Scientist: How does a nanobody grip a site made mostly of loops, where hydrophobic side chains lie among glutamines and negatively charged glutamates? The target is a bacterial bis(5'-adenosyl)-triphosphatase.

Its sequence is: MRCPFCSPALDQAQVILENVHCLFLQQPEPVLIGSGLIIPRQHRETLFDLTGEEWEATFSLLTQAKALLDQRYAPAGYNIGWNCGQVGGQEVFHAHLHVIPRYQDEPLAGKGIRYWLKQDSNKRSR

The starting nanobody is: EVQLVESGGGLVQPGGSLRLSCAASGFTIEEYYMSWVRQAPGKGLEWIGRIGFRDRTKYNPSLQSLVTISRDNSKNTLYLQMNSLRAEDTATYYCARVNVINMLMQYWGQGTTVTVSS

Modelled complex:
Amino acid sequence: MRCPFCSPALDQAQVILENVHCLFLQQPEPVLIGSGLIIPRQHRETLFDLTGEEWEATFSLLTQAKALLDQRYAPAGYNIGWNCGQVGGQEVFHAHLHVIPRYQDEPLAGKGIRYWLKQDSNKRSR
Amino acid sequence: EVQLVESGGGLVQPGGSLRLSCAASGFTIEEYYMSWVRQAPGKGLEWIGRIGFRDRTKYNPSLQSLVTISRDNSKNTLYLQMNSLRAEDTATYYCARVNVINMLMQYWGQGTTVTVSS
Repeated sequence: MRCPFCSPALDQAQVILENVHCLFLQQPEPVLIGSGLIIPRQHRETLFDLTGEEWEATFSLLTQAKALLDQRYAPAGYNIGWNCGQVGGQEVFHAHLHVIPRYQDEPLAGKGIRYWLKQDSNKRSR
Repeated sequence: EVQLVESGGGLVQPGGSLRLSCAASGFTIEEYYMSWVRQAPGKGLEWIGRIGFRDRTKYNPSLQSLVTISRDNSKNTLYLQMNSLRAEDTATYYCARVNVINMLMQYWGQGTTVTVSS
């Protein structure tokens, strides 16, 4: 099966920004307004498989993406992170950095990436 | 043109089983993540599950023991197997193509109606 983030499967209309090693992808959606993904052009399964150059290019493109998102949406903050492996919530095994603008009028404003993970219902039984 | 056509709905007795089909045209189903969703009369949409890379599936935890999603890439067709049907499973069932950037459904079929009644 072909990876959906690898060429030629990748829809070029979804590429918003790019540099030599990475792409910033975006698809409009109604809840996480302005959210998108930064991916390496080469197929790497997780961030731990990125080369040093790919890592630097990821940060460089994140800086550009933030500038773009600040201008377009004026968010009050961001959640930025990786899901690595199935247990970590990864569904597409091509590394992708979530870039999620956050807004003060969200019902969940002030809740970070650990909020749902810290529920007592998520305690291990071991 | 992208099209999805669901079929296999109808009247079924409580406790019965049913397999729904979703025929895809205009794209190769193997290349995309695909999802099933249902809407009971007067209710909102309820996500059933998704099939993606290497036919890996993810299901709504409340339905996971009752449903199985599969596909036949040679027929460009997605399937939903449902077992132990109850009156609350009465709904219109839709298949959809998933956009992997946001995991939201982008193209939808017209739906097929399942009625569970004695």

Colleague: It has to cover nonpolar surface while giving polar groups suitable partners. Every structure and binding effect here comes from computation, not from measurement. Numbering runs sequentially along each chain, with no antibody scheme.

Scientist: The starting nanobody is our template, then. What does Ile101Leu in CDR3 do?

Colleague: The predicted effect is negative. Ile101 nestles among the target's Gln14, Leu25, Gln26, Gln27 and Leu37, while the leucine variant cannot be placed reliably. The side chains are isomers, so this patch probably cares where the branch sits.

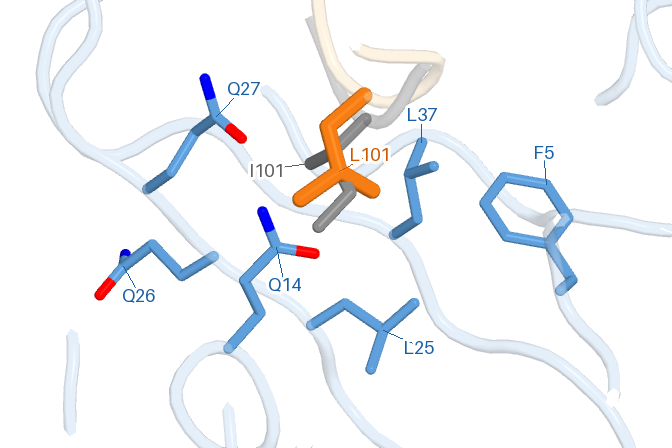
Ile101Leu near target Gln14, Leu25, Gln27 and Leu37, with the old side chain gray, the new one orange and target residues blue. Only one of the repeated predictions is pictured each time, with dashes for its possible hydrogen bonds; only those that persist from model to model count as bonds in the text.

Scientist: And Tyr33Ile/Gly52Phe/Arg56Ser, across CDR1 and CDR2?

Colleague: It underperforms in silico. In the template, Tyr33 lies against target Met1 and Val92 and hydrogen-bonds to the Glu91 backbone. Gly52 grazes target Met1, and Arg56 grazes target Gln86 and Phe93. The new arrangement is uncertain, and this round cannot assign blame to any single change.

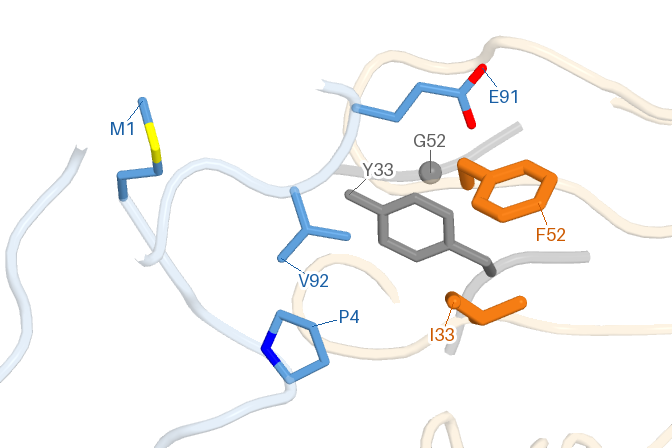
Tyr33Ile/Gly52Phe with target Met1, Pro4, Glu91 and Val92.

Scientist: What about Lys58Asp in CDR2?

Colleague: Predicted affinity is lower. Lys58 just reaches target Glu91. There is no dependable model with aspartate, but placing a negative charge near that glutamate plausibly causes repulsion.

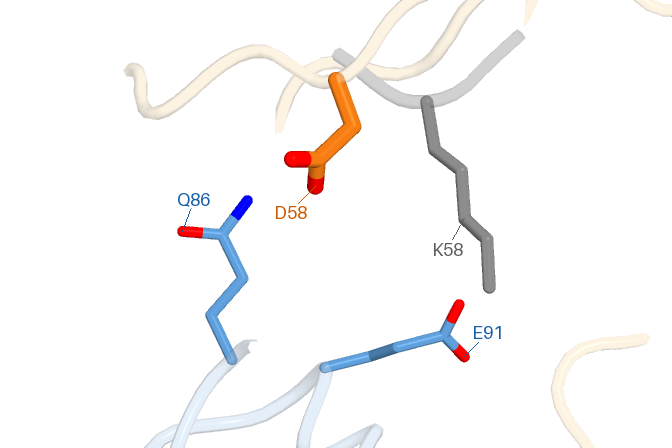
Lys58Asp with target Gln86 and Glu91.

Scientist: How does Asn102Gly in CDR3 fare?

Colleague: It gives a predicted loss. Asn102 rests against target Gln27 and Glu29 and hydrogen-bonds to the Pro28 backbone. The variant's geometry is unresolved, but glycine has no side chain to pack and may loosen the loop.

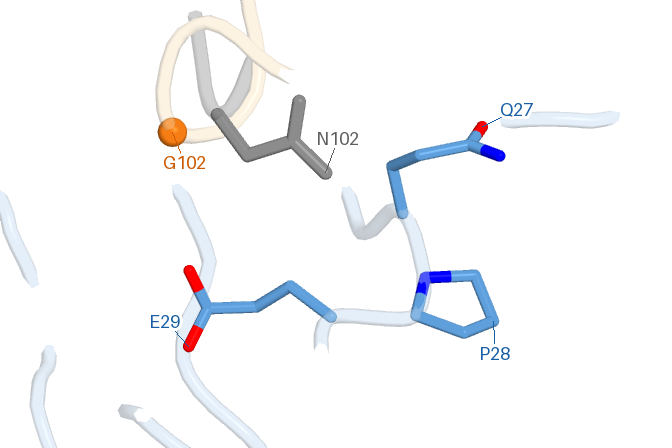
Asn102Gly overlaid on the template's pose, with target Gln27, Pro28 and Glu29.

Scientist: And Asn102Thr?

Colleague: It is predicted to be deleterious, and its contacts are uncertain. Threonine is polar but shorter and branched near the backbone, so it may not reproduce asparagine's fit around target Pro28.

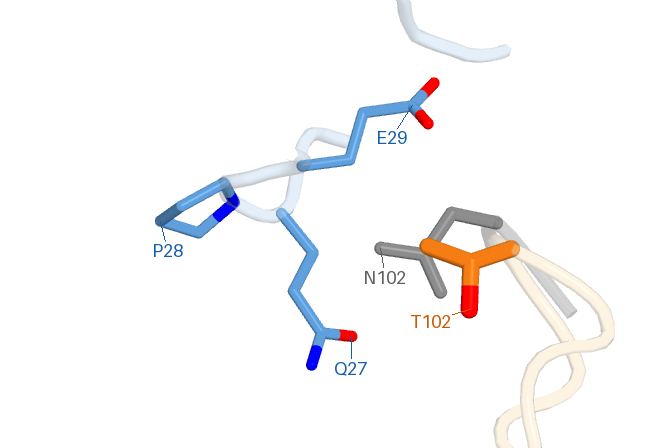
Asn102Thr with target Gln27, Pro28 and Glu29.

Scientist: What does Gly52Phe do alone?

Colleague: It underperforms the template in silico. Glycine only brushes target Met1, and no clear binding mode emerges with phenylalanine. The ring may lack room or distort CDR2, which could also have contributed to the earlier combination's result.

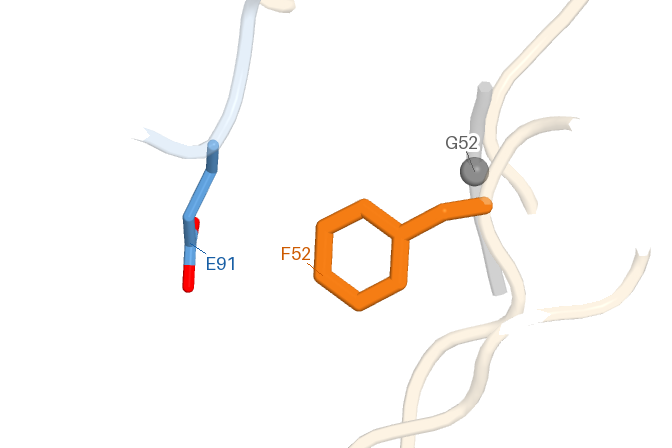
Gly52Phe with target Glu91.

Scientist: What about Met103Arg in CDR3?

Colleague: The predicted effect is negative. Met103 leans on target Glu91. Arginine could in principle pair with that acid, but no trustworthy structure shows it doing so. A nearby opposite charge is apparently not enough.

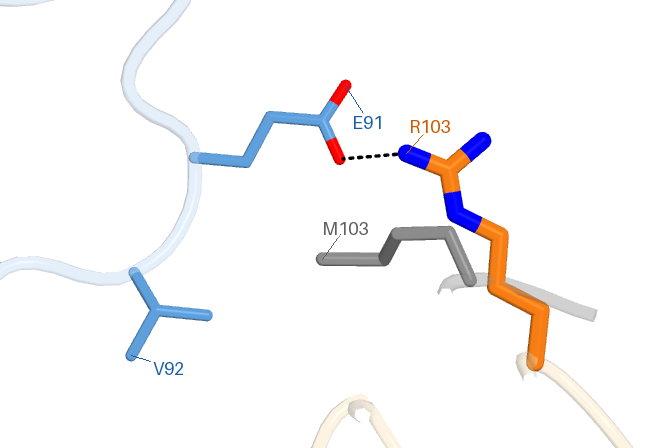
Met103Arg with target Glu91 and Val92.

Scientist: What does Tyr33Ile do alone?

Colleague: It brings a predicted gain and becomes the template. Isoleucine only skims target Glu91 and Val92, giving up tyrosine's packing and backbone hydrogen bond. However, binder Phe53 now settles against target Pro4, Glu91 and Val92. Perhaps the smaller residue lets that ring seat better. Elsewhere, binder Asn99 loses its hydrogen bond to target Gln27, and binder Met103 leaves Glu91.

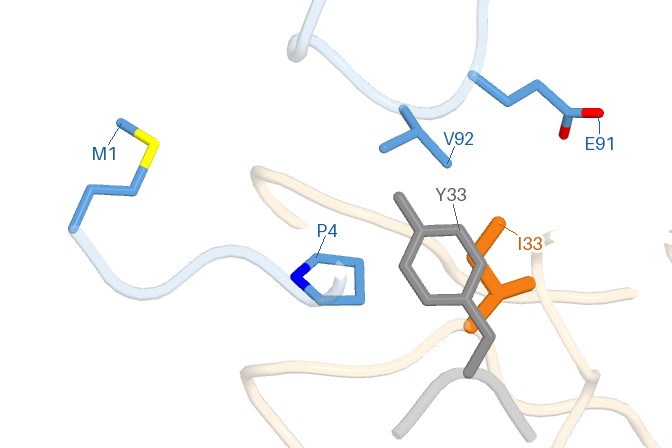
Tyr33Ile with target Met1, Pro4, Glu91 and Val92.

Scientist: With Ile33 in place, how does Arg50Lys/Phe53Tyr/Asn102Lys fare?

Colleague: Predicted affinity is much lower. This round alters Arg50, which forms a salt bridge with target Glu91, as well as the packed Phe53 ring and the hydrogen-bonded Asn102. Lysine has less reach than arginine, tyrosine adds a hydroxyl, and position 102 gains a charge. The complex is poorly defined, and any of these could be responsible.

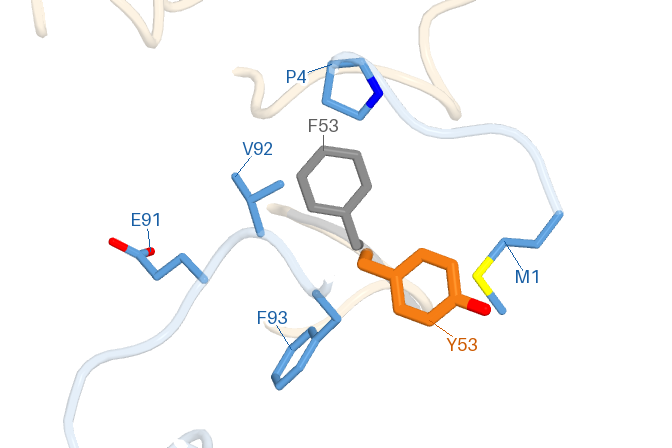
Phe53Tyr overlaid on the template's pose, with target Pro4, Glu91, Val92 and Phe93.

Scientist: And Arg54Phe/Asn99Thr/Asn102His?

Colleague: That is a large predicted loss. In the template, Arg54 in CDR2 forms a salt bridge with target Glu45, while Asn99 and Asn102 lie against target Gln27. Phenylalanine cannot keep that bridge, but the variant's placement is unclear and the changes cannot be separated.

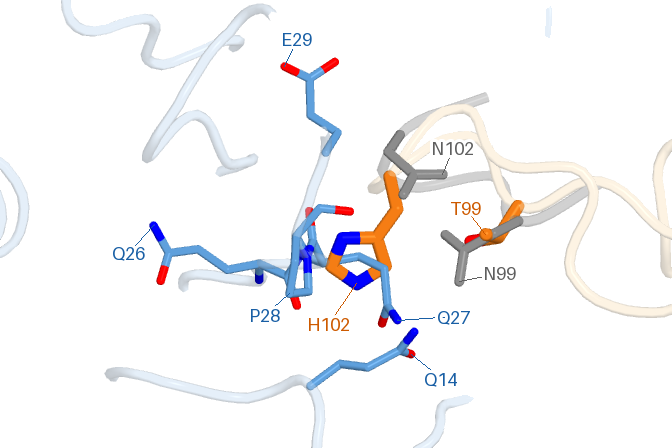
Asn99Thr/Asn102His overlaid on the template's pose, with target Gln27, Pro28 and Glu29.

Scientist: What about Asn102Tyr?

Colleague: It is predicted to be strongly deleterious, with no reliable geometry. The ring may be too bulky for asparagine's place beside target Gln27, Pro28 and Glu29. Since glycine and threonine also underperform, I infer that both asparagine's shape and its hydrogen bonding matter.

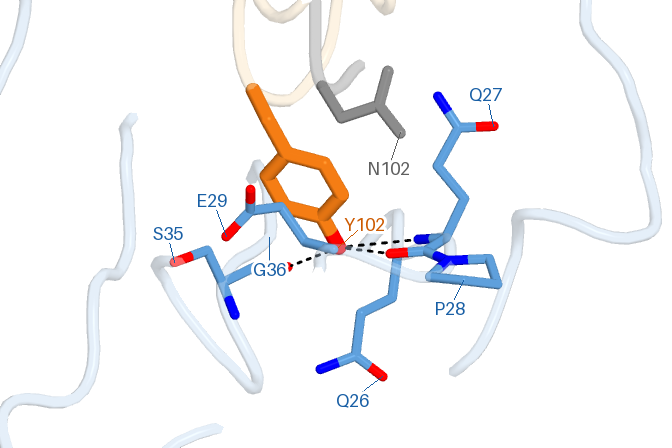
Asn102Tyr with target Gln26, Gln27, Pro28 and Glu29.

Scientist: And Phe53Lys?

Colleague: The predicted effect is strongly negative. Phe53 covers target Pro4, Glu91 and Val92, whereas lysine's position is uncertain. A flexible, charged chain is probably a poor substitute on this largely nonpolar patch, even with a glutamate nearby.

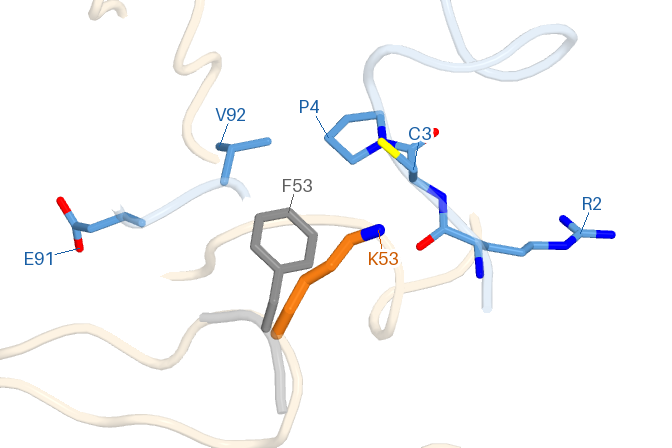
Phe53Lys overlaid on the template's pose, with target Pro4, Glu91 and Val92.

Scientist: How does Arg56Ile fare?

Colleague: It outperforms the template by a wide margin in silico and is carried forward. Both residues pack against target Gln86 and Phe93, but isoleucine may suit the aromatic surface without the cost of partly burying a charge. Nearby, binder Lys58 gains packing and a salt bridge with target Glu91, and binder Phe53 trades Glu91 for Phe93. Binder Asn99 and Leu104 lose their packing against target Gln27 and Glu29, respectively.

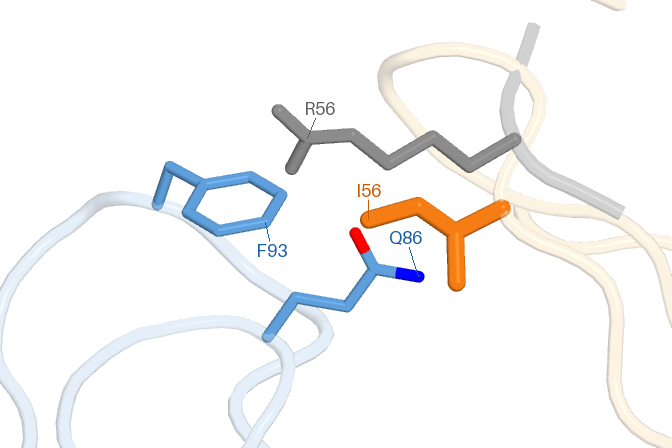
Arg56Ile with target Gln86 and Phe93.

Scientist: With Ile33 and Ile56 in the template, what does Glu30Leu in CDR1 do?

Colleague: It is predicted to be about neutral, so the template stays. Either side chain rests against target Met1, suggesting that charge matters little here.

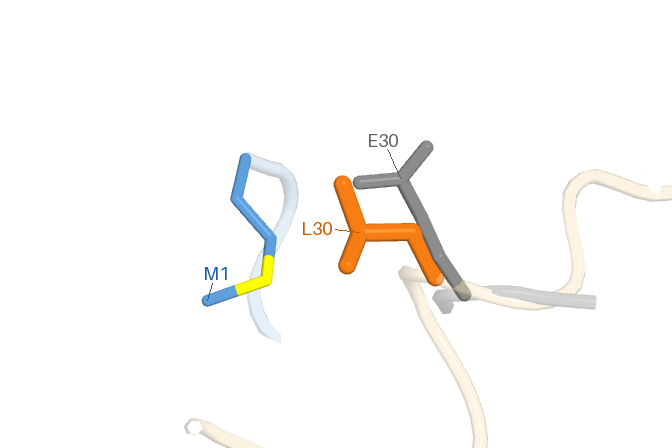
Glu30Leu with target Met1.

Scientist: And Glu30Leu/Leu104Arg/Met105Pro?

Colleague: Predicted affinity is higher, and all three changes enter the template. In CDR3, Leu104 touches target Pro30, whereas Arg104 packs against both Pro30 and Glu29 and forms a salt bridge with the latter. Leu30 has no lasting target contact, nor does either residue at 105. Binder Asn99 regains its packing and hydrogen bond with target Gln27, Met103 returns to target Glu91, and Asn102 leaves target Glu29. The salt bridge is a plausible cause, but proline may also shape the loop, and neither change is tested alone.

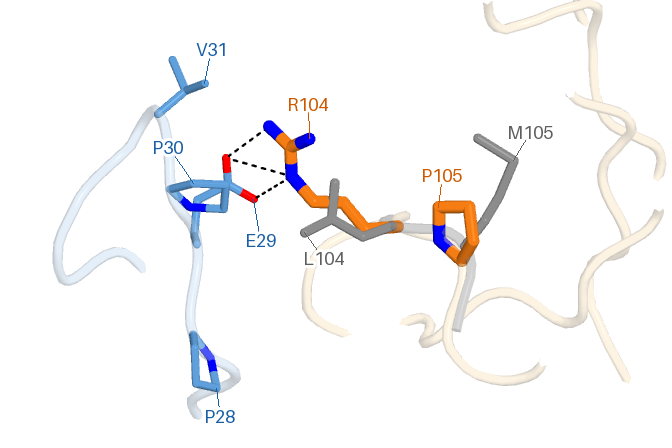
Leu104Arg/Met105Pro with target Pro28, Glu29, Pro30 and Val31.

Scientist: What about Tyr32Phe in CDR1?

Colleague: Predicted affinity is essentially unchanged, and the template keeps tyrosine. Tyr32 grazes target Arg2, while phenylalanine makes no persistent contact. Binder Asn99 loses its hydrogen bond to target Gln27, so neither interaction seems decisive.

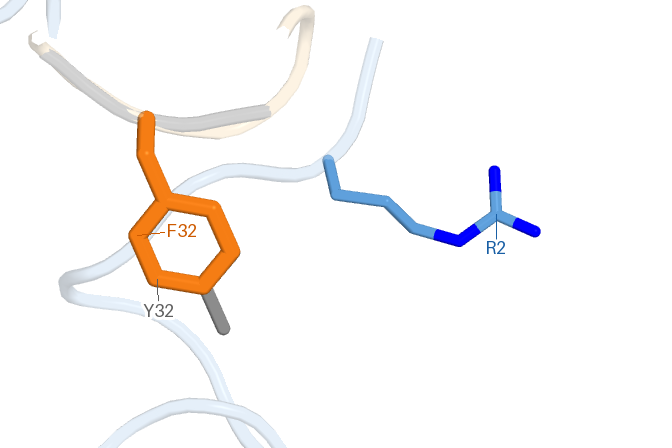
Tyr32Phe with target Arg2.

Scientist: Which design ranks highest overall?

Colleague: The one carrying Glu30Leu/Tyr33Ile/Arg56Ile/Leu104Arg/Met105Pro, which far outperforms the start in silico and has a confidently modelled interface.

Its sequence is: EVQLVESGGGLVQPGGSLRLSCAASGFTILEYIMSWVRQAPGKGLEWIGRIGFRDITKYNPSLQSLVTISRDNSKNTLYLQMNSLRAEDTATYYCARVNVINMRPQYWGQGTTVTVSS

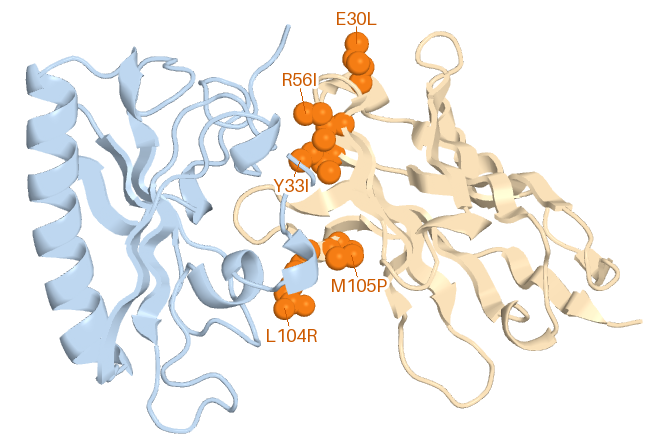
The whole final complex, with the target pale blue, the binder pale orange and side chains that differ from the start as orange spheres.

Scientist: So what does this target want from a binder?

Colleague: The predictions favor well-fitted hydrophobic side chains: Phe53 against target Pro4, Val92 and Phe93, Ile56 against target Gln86 and Phe93, and Ile101 around target Leu25 and Leu37. Binder Val100 covers target Pro4, Phe5 and Val92, though it is never varied. At binder position 33, isoleucine is preferred to tyrosine.

They also favor Asn102 bonded to the target's Pro28 backbone, and positive residues placed to meet its acids: Arg50 and Lys58 for Glu91, Arg54 for Glu45, and Arg104 for Glu29. Of those positive residues, only Lys58 is tested alone.

On the binder, the predictions argue against phenylalanine at 52, lysine at 53, aspartate at 58, leucine at 101, arginine in place of Met103, and replacing Asn102. Positive charge seems to suit positions where it can reach an acid without displacing useful packing.